Q: The target is a DUF1904 family protein from Brevibacillus: MPQLLLRGITAEQACNMSEALLSELAEICECGTDNFILECIPTISIFEGKQVQTYPFIHVYWFERGTEVRDRFATCVSKHVLSQGISEVEIAFSIFETNSYYVNGKRCFDEAATEE

The starting nanobody, numbered sequentially along its chain: QVQLQESGGGLVQAGGSLRLSCAASGRITGDYHMGWFRKAPGKEREFVAAIGWPGPNPYYADSVKGRFAFSRDNAKNTVYLQMNSLKPEDTAVYYCVAVRLYFSPSLRPVREPYWGQGTQVTVSS

Predicted starting complex, target first:
């Protein structure tokens, strides 16, 4: 369930790259493209009392897949972002824990565990 | 659709070890979370261990921590439960479960559970 939160990247840029990007990420993660969310986060950056341009930054929230997959994922994301005319981008990863991930008040295995 | 088959159950003396296997007949993709559950006579089905697929960090029920180890072999579509220091209280039918997590076209989160048929573990004192 990788969730990509894009800062400093326009909705047009995200739409332009989304199909090719998610197809490659799905291949890297060995899952369907229906496992991903791509969201543009509107950001107002402030420096010394003035609005400034937001630096391109992507935060990936996911279930851990190991360093090899993460490196391939980050390289793939960077490639597609740079293809939109963006000169630089930063990417950071945060890990979901299965035991603390809830859907409609149920943890991943709650209903599966108690199914009669 | 995924079908799961458990194996490796049996009779063992207290303090002994067993290794359970759960083989998937369909391809397990990276959107599956694998787990082990058990059902003892007269008790409700209870959680034992889980791991995200392909995530490396299993977590355990308190009653089995330090005694059980969950692992996976992605190339074989198989997960394992190594059970050490077995107690009579561990006697149960052990079930493998796979839970697929994905987003519908309307970005609705969906959980789809698939259960194995179970394998009997009996720990004698």
């Amino acid at each position: 369930m990788p969730q990509l939160l894009l800062r400093g990247i326009t909705a047009e840029q995200a739409c332009n790259m989304s199909e090719a990007l998610l197809s490659e990420l799905a291949e890297i993660c060995e899952c369907g493209t229906d496992n991903f969310i791509l969201e543009c986060i509107p950001t107002i950056s402030i420096f010394e009392g003035k609005q400034v341009q937001t630096y391109p930054f992507i935060h990936v929230y996911w279930f851990e897949r190991g360093t090899e997959v993460r490196d391939r994922f980050a390289t793939c994301v960077s490639k597609h972002v740079l293809s939109q005319g963006i000169s630089e981008v930063e990417i950071a990863f945060s890990i979901f824990e299965t035991n603390s991930y809830y859907v409609n008040g149920k943890r991943c295995f709650d209903e599966a565990a108690t199914e009669e | 659709q995924v079908q799961l088959q458990e194996s490796g159950g049996g009779l063992v003396q207290a303090g002994g070890s067993l290794r359970l296997s759960c083989a998937a007949s369909g391809r397990i993709t990276g959107d599956y979370h694998m787990g082990w559950f058990r059902k003892a006579p007269g008790k409700e089905r209870e959680f034992v261990a889980a791991i995200g697929w392909p995530g490396p960090n299993p977590y355990y029920a308190d009653s089995v921590k330090g005694r059980f180890a969950f692992s996976r072999d992605n190339a074989k579509n198989t997960v394992y439960l190594q059970m050490n220091s077995l107690k009579p209280e561990d006697t149960a039918v052990y079930y493998c479960v796979a839970v697929r997590l994905y987003f519908s076209p309307s970005l609705r989160p969906v959980r789809e559970p698939y259960w194995g048929q179970g394998t009997q573990v009996t720990v004698s004192s």

A: All structures and binding effects here are computed estimates, untested by experiment.

Q: Does Gly30Ala + Phe103Leu strengthen or weaken the complex?

A: It is predicted to weaken it, so the starting design remains the template. In CDR1, Ala30 loses glycine's backbone hydrogen bonds to target Glu30 and Arg65. In CDR3, Phe103 lies against target Met1, Asn35, Phe36 and Ile37, of which the smaller leucine reaches only Met1. Either loss could be responsible.

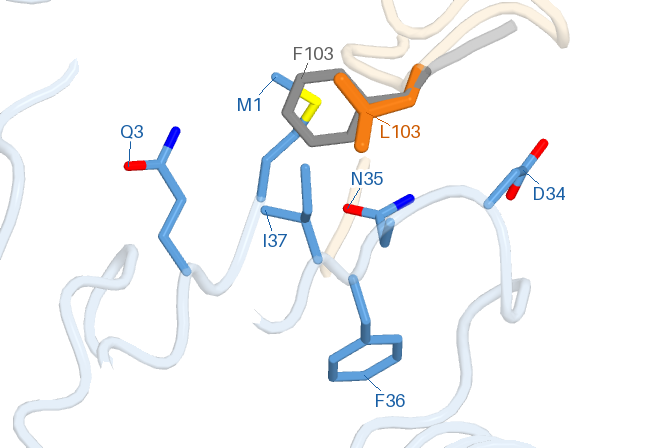
Phe103Leu near target Met1 and Asp34 to Ile37, with the old side chain gray, the new orange and target residues blue. In every panel, a dashed line is a polar contact in that particular model; the text follows the consensus of the predictions, so the two can differ.

Q: Is Val97Ser + Tyr102Asn + Arg111Leu beneficial, detrimental or neutral?

A: Highly detrimental, by prediction. In the template's CDR3, Val97 touches target Phe109, Tyr102 touches target Asp34, and Arg111 bonds to target Glu111 and the Cys108 backbone. The variant cannot be placed reliably, so its contacts are unknown.

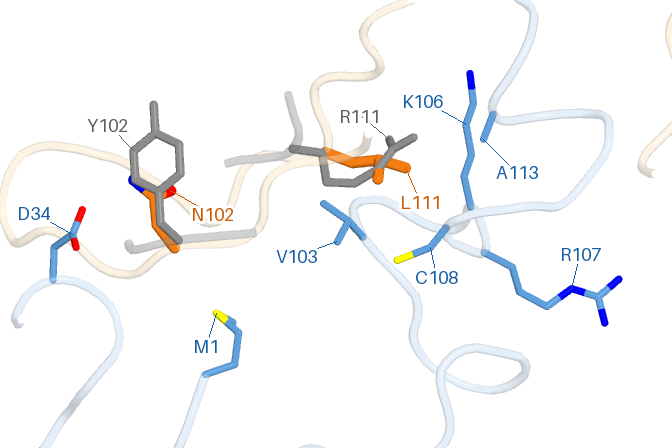
Arg111Leu + Tyr102Asn near target Asp34, Val103 and Cys108.

Q: Would Leu101Arg hurt the binder's grip?

A: No, predicted binding holds about steady, and the template stays. Arginine loses target Phe63 but keeps Met1, Cys108 and a backbone hydrogen bond to Asn35, perhaps because its long stem partly substitutes for leucine.

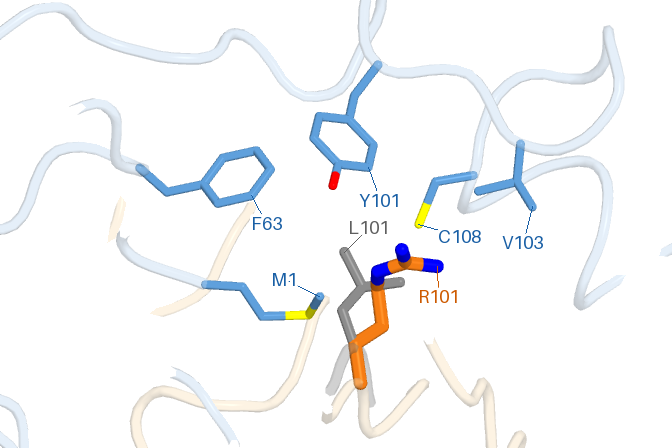
Leu101Arg near target Met1, Phe63 and Cys108.

Q: Briefly, what should Tyr102Ser + Arg111Gly do?

A: It is expected to diminish binding sharply, with no trustworthy bound structure. Both failed placements remove the binder's Tyr102 ring and Arg111 charge, suggesting that at least one matters.

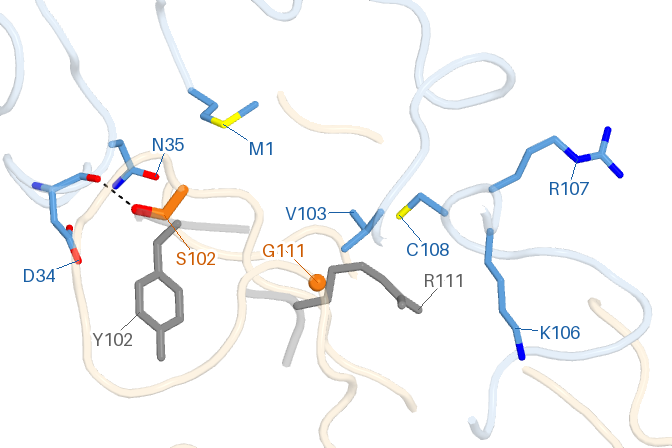
Arg111Gly + Tyr102Ser near target Asp34, Val103 and Cys108.

Q: Is Thr29Asn + Leu101Phe a stronger or weaker binder than the template?

A: Weaker, in the model. CDR1's Asn29 touches target Glu30, which threonine only grazes. Phe101 gains target Tyr101 and Val103 but loses Phe63 and the Asn35 hydrogen bond. The rigid ring may fit poorly, though neither swap is isolated.

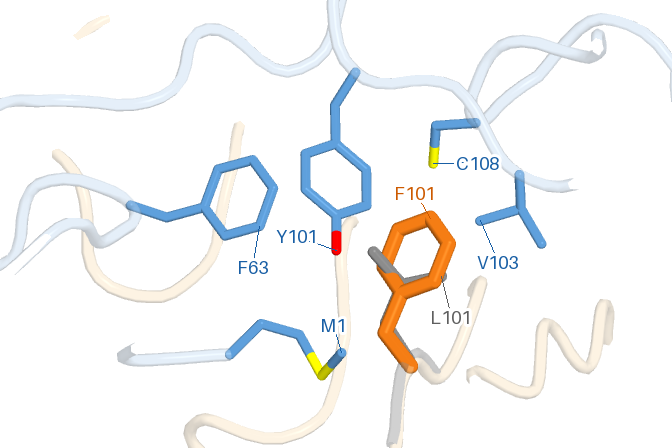
Leu101Phe near target Met1, Phe63, Tyr101 and Val103.

Q: Does Tyr59Glu strengthen or weaken the complex?

A: Neither, by prediction, and it is not kept. This CDR2 residue trades contact with target Asn99 for hydrogen bonds to Thr98. Repulsion from nearby target Glu97 may cancel the gain.

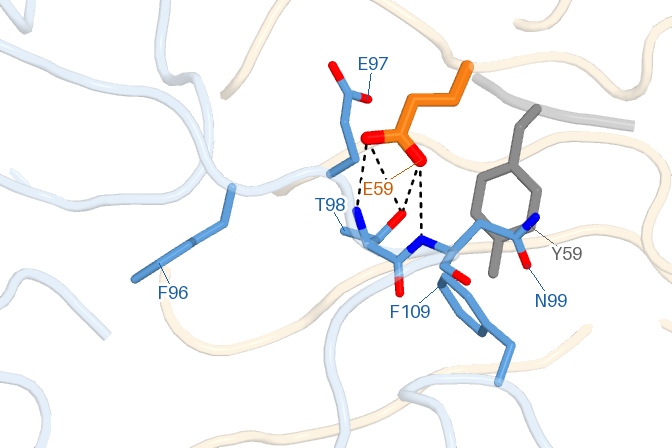
Tyr59Glu near target Glu97, Thr98 and Asn99.

Q: Which label fits Gly52Phe: beneficial, detrimental or neutral?

A: Beneficial, by prediction, and it joins the template. CDR2's glycine only brushes target Thr98, whereas phenylalanine rests against target Phe63, Glu64 and Arg65. The ring probably fills vacant space, burying nonpolar surface.

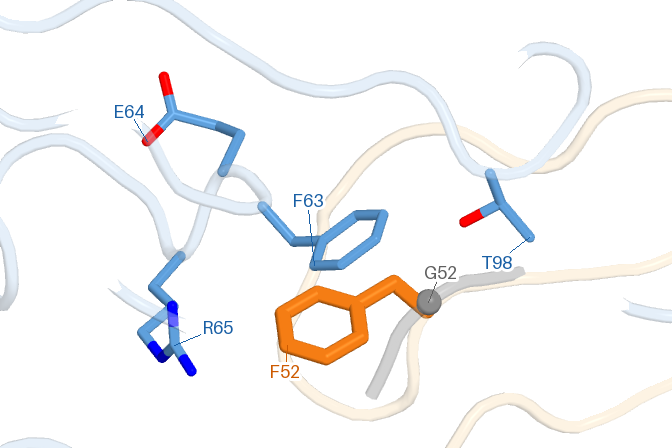
Gly52Phe near target Phe63, Glu64 and Arg65.

Q: Would Arg100Ala + Leu101Phe + Leu107Val hurt the grip?

A: Yes, predicted binding falls sharply. These CDR3 swaps remove Arg100's salt bridge to target Asp34, enlarge the well-surrounded Leu101 and shorten Leu107, which skims target Ile37. With no dependable pose, the cause stays open.

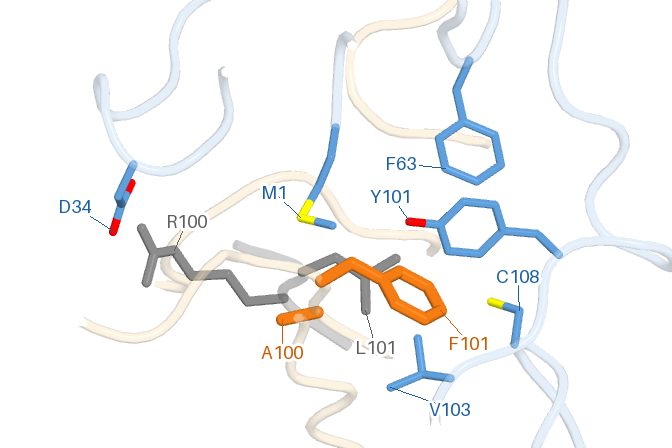
Leu101Phe + Arg100Ala near target Met1, Asp34 and Phe63.

Q: In short, what is the effect of Thr29Tyr?

A: It is expected to diminish binding. Tyrosine makes fuller contact with target Glu30, but the binder's Gly30 loses its backbone bond to that residue, and its Asp31 and His33 lose target Cys31 and Phe63, respectively. The added bulk may displace CDR1.

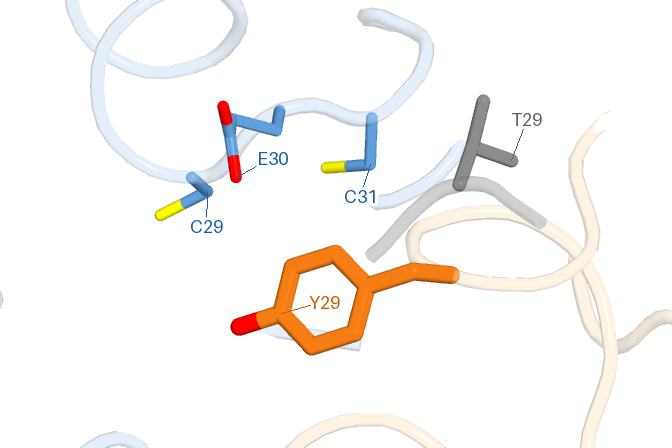
Thr29Tyr near target Cys29, Glu30 and Cys31.

Q: Is Phe103Tyr + Pro113Tyr stronger or weaker than the template?

A: Stronger, in the model, and both swaps are carried forward. Tyr103 keeps the ring's contacts along target Asp34 to Ile37 and adds a hydrogen bond to target Gln3, plausibly through its hydroxyl. Where CDR3's Pro113 hardly reaches the target, tyrosine meets target Cys108, Ala113 and Thr114 and bonds to the Cys108 backbone. Either swap could supply the gain.

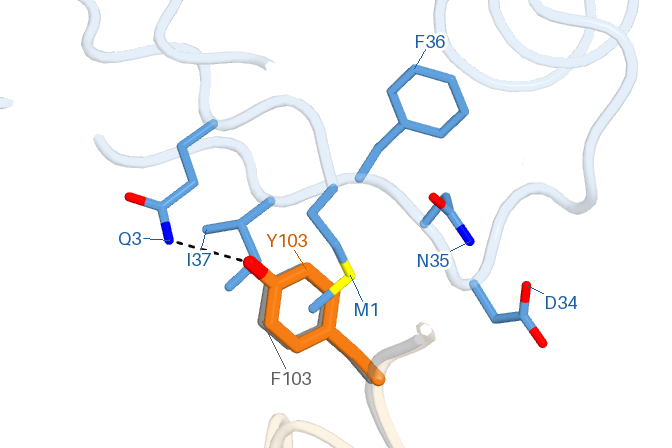
Phe103Tyr near target Gln3 and Asp34 to Ile37.

Q: Does Tyr103Trp strengthen or weaken the complex?

A: It is predicted to weaken it. Tryptophan keeps most contacts but loses target Phe36 and the Gln3 hydrogen bond, suggesting that tyrosine's shape and hydroxyl suit this site better than a larger ring.

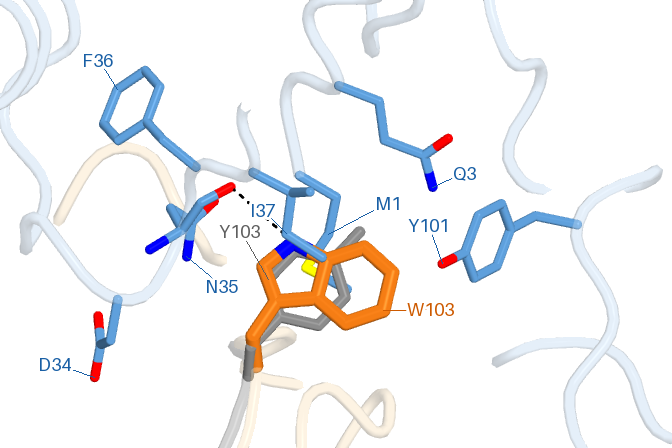
Tyr103Trp near target Gln3, Phe36 and Ile37.

Q: Is Met34Leu + Tyr103Lys beneficial, detrimental or neutral?

A: Strongly detrimental, by prediction. Binder position 34 is at the fringe of target Phe109 either way. Lys103 retains target Met1 and the Asp34 backbone bond but loses Gln3 and Asn35 to Ile37, making the missing ring the likelier cause.

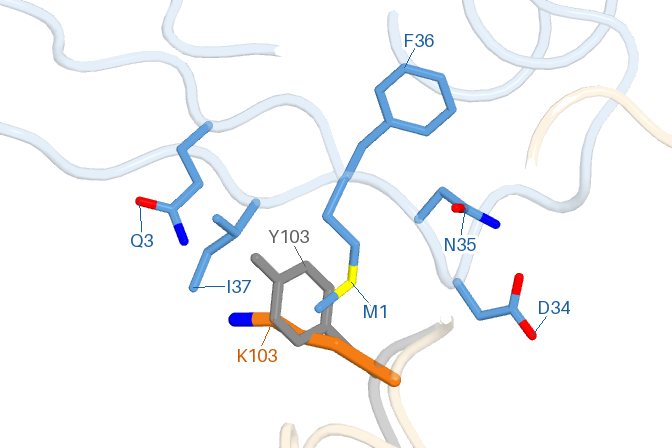
Tyr103Lys near target Met1, Gln3 and Asp34 to Ile37.

Q: Would Ala50Pro + Gly55Ser hurt the grip?

A: Yes, predicted binding drops steeply. Pro50 loses alanine's contact with target Phe109, and Ser55 finds no lasting partner where glycine grazes target Glu64. The binder's His33 also releases target Thr98. Proline may distort the strand leading into CDR2, though serine could contribute.

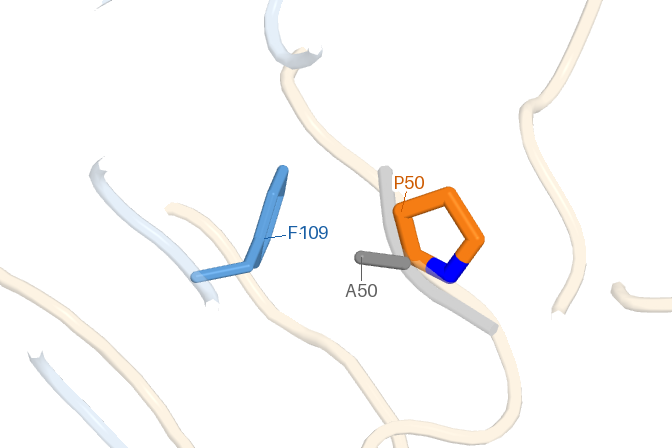
Ala50Pro near target Phe109.

Q: Briefly, what should Gly30Tyr + Phe52Val do?

A: It is expected to diminish binding greatly. Tyr30 touches target Cys29 and Glu30 but loses the backbone bond to Arg65. Val52 keeps target Phe63 and gains Thr98, but gives up Glu64 and Arg65. Both positions thus release target Arg65, which may explain the drop.

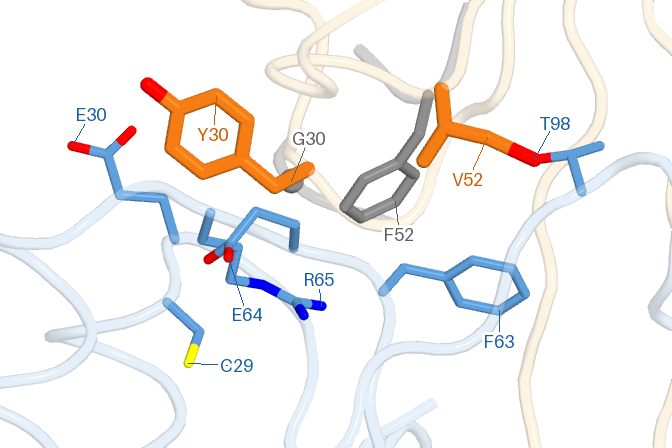
Gly30Tyr + Phe52Val near target Glu30, Phe63, Glu64 and Arg65.

Q: Is Tyr103Arg + Tyr113Lys stronger or weaker than the template?

A: Much weaker, in the model. Arg103, like lysine there, holds only target Met1 and the Asp34 backbone. Lys113 loses target Cys108, Ala113 and Thr114 and merely brushes Glu116. Flexible, charged chains seem poor substitutes for these rings, even near acidic residues.

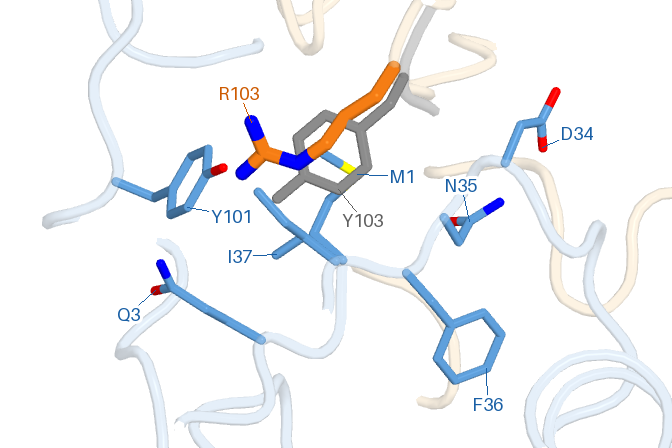
Tyr103Arg near target Met1, Gln3 and Asp34 to Ile37.

Q: Does Arg27Lys + Gly55Tyr + Arg100Lys strengthen or weaken the complex?

A: It is predicted to strengthen it, and all three swaps enter the template. CDR1's Lys27 preserves a salt bridge to target Glu30, while Lys100 loses the one to target Asp34. Tyr55 spreads over target Glu64, Arg65 and Gly66, as the binder's Pro54 and Pro56 lose their contacts there. The new ring is the likeliest source of the gain, but is not tested alone.

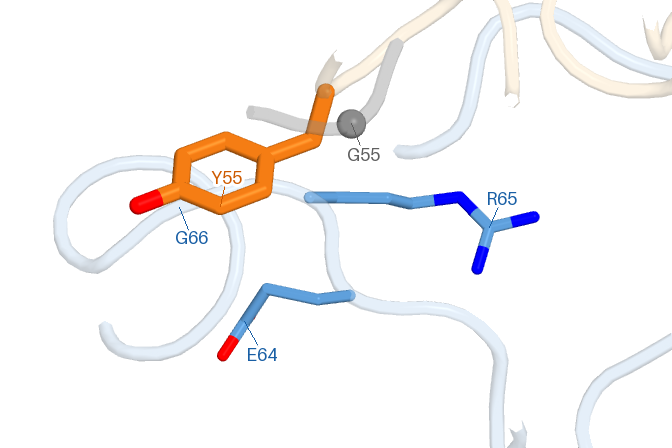
Gly55Tyr near target Glu64, Arg65 and Gly66.

Q: Which design is best overall?

A: This last template, predicted to bind far better than the start, with a confidently modeled interface. It carries Arg27Lys + Gly52Phe + Gly55Tyr + Arg100Lys + Phe103Tyr + Pro113Tyr: QVQLQESGGGLVQAGGSLRLSCAASGKITGDYHMGWFRKAPGKEREFVAAIFWPYPNPYYADSVKGRFAFSRDNAKNTVYLQMNSLKPEDTAVYYCVAVKLYYSPSLRPVREYYWGQGTQVTVSS

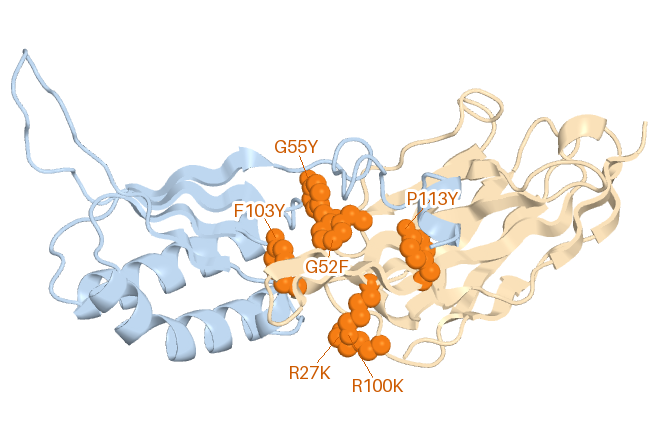
The final complex, target pale blue and binder pale orange, with side chains that differ from the start as orange spheres.

Q: What does this target want from a binder?

A: The predictions favor aromatic rings at selected binder positions: Phe52 and Tyr55 along target Phe63 to Gly66, Tyr103 between target Gln3 and Asp34 to Ile37, and Tyr113 beside target Cys108. They also favor keeping the binder's Gly30 for its backbone bonds, Leu101, Tyr102 and Arg111 in CDR3, and Ala50 and Val97 against target Phe109, although most of these are changed only in combination. A positive residue at binder position 27 pairs with target Glu30, while position 100's salt bridge appears dispensable.

The predictions argue against bulk at binder position 29 and against tryptophan, leucine or a positive charge at 103. Less certainly, they disfavor proline at 50 and phenylalanine at 101. A ring seems to help where it fills open space without costing existing hydrogen bonds.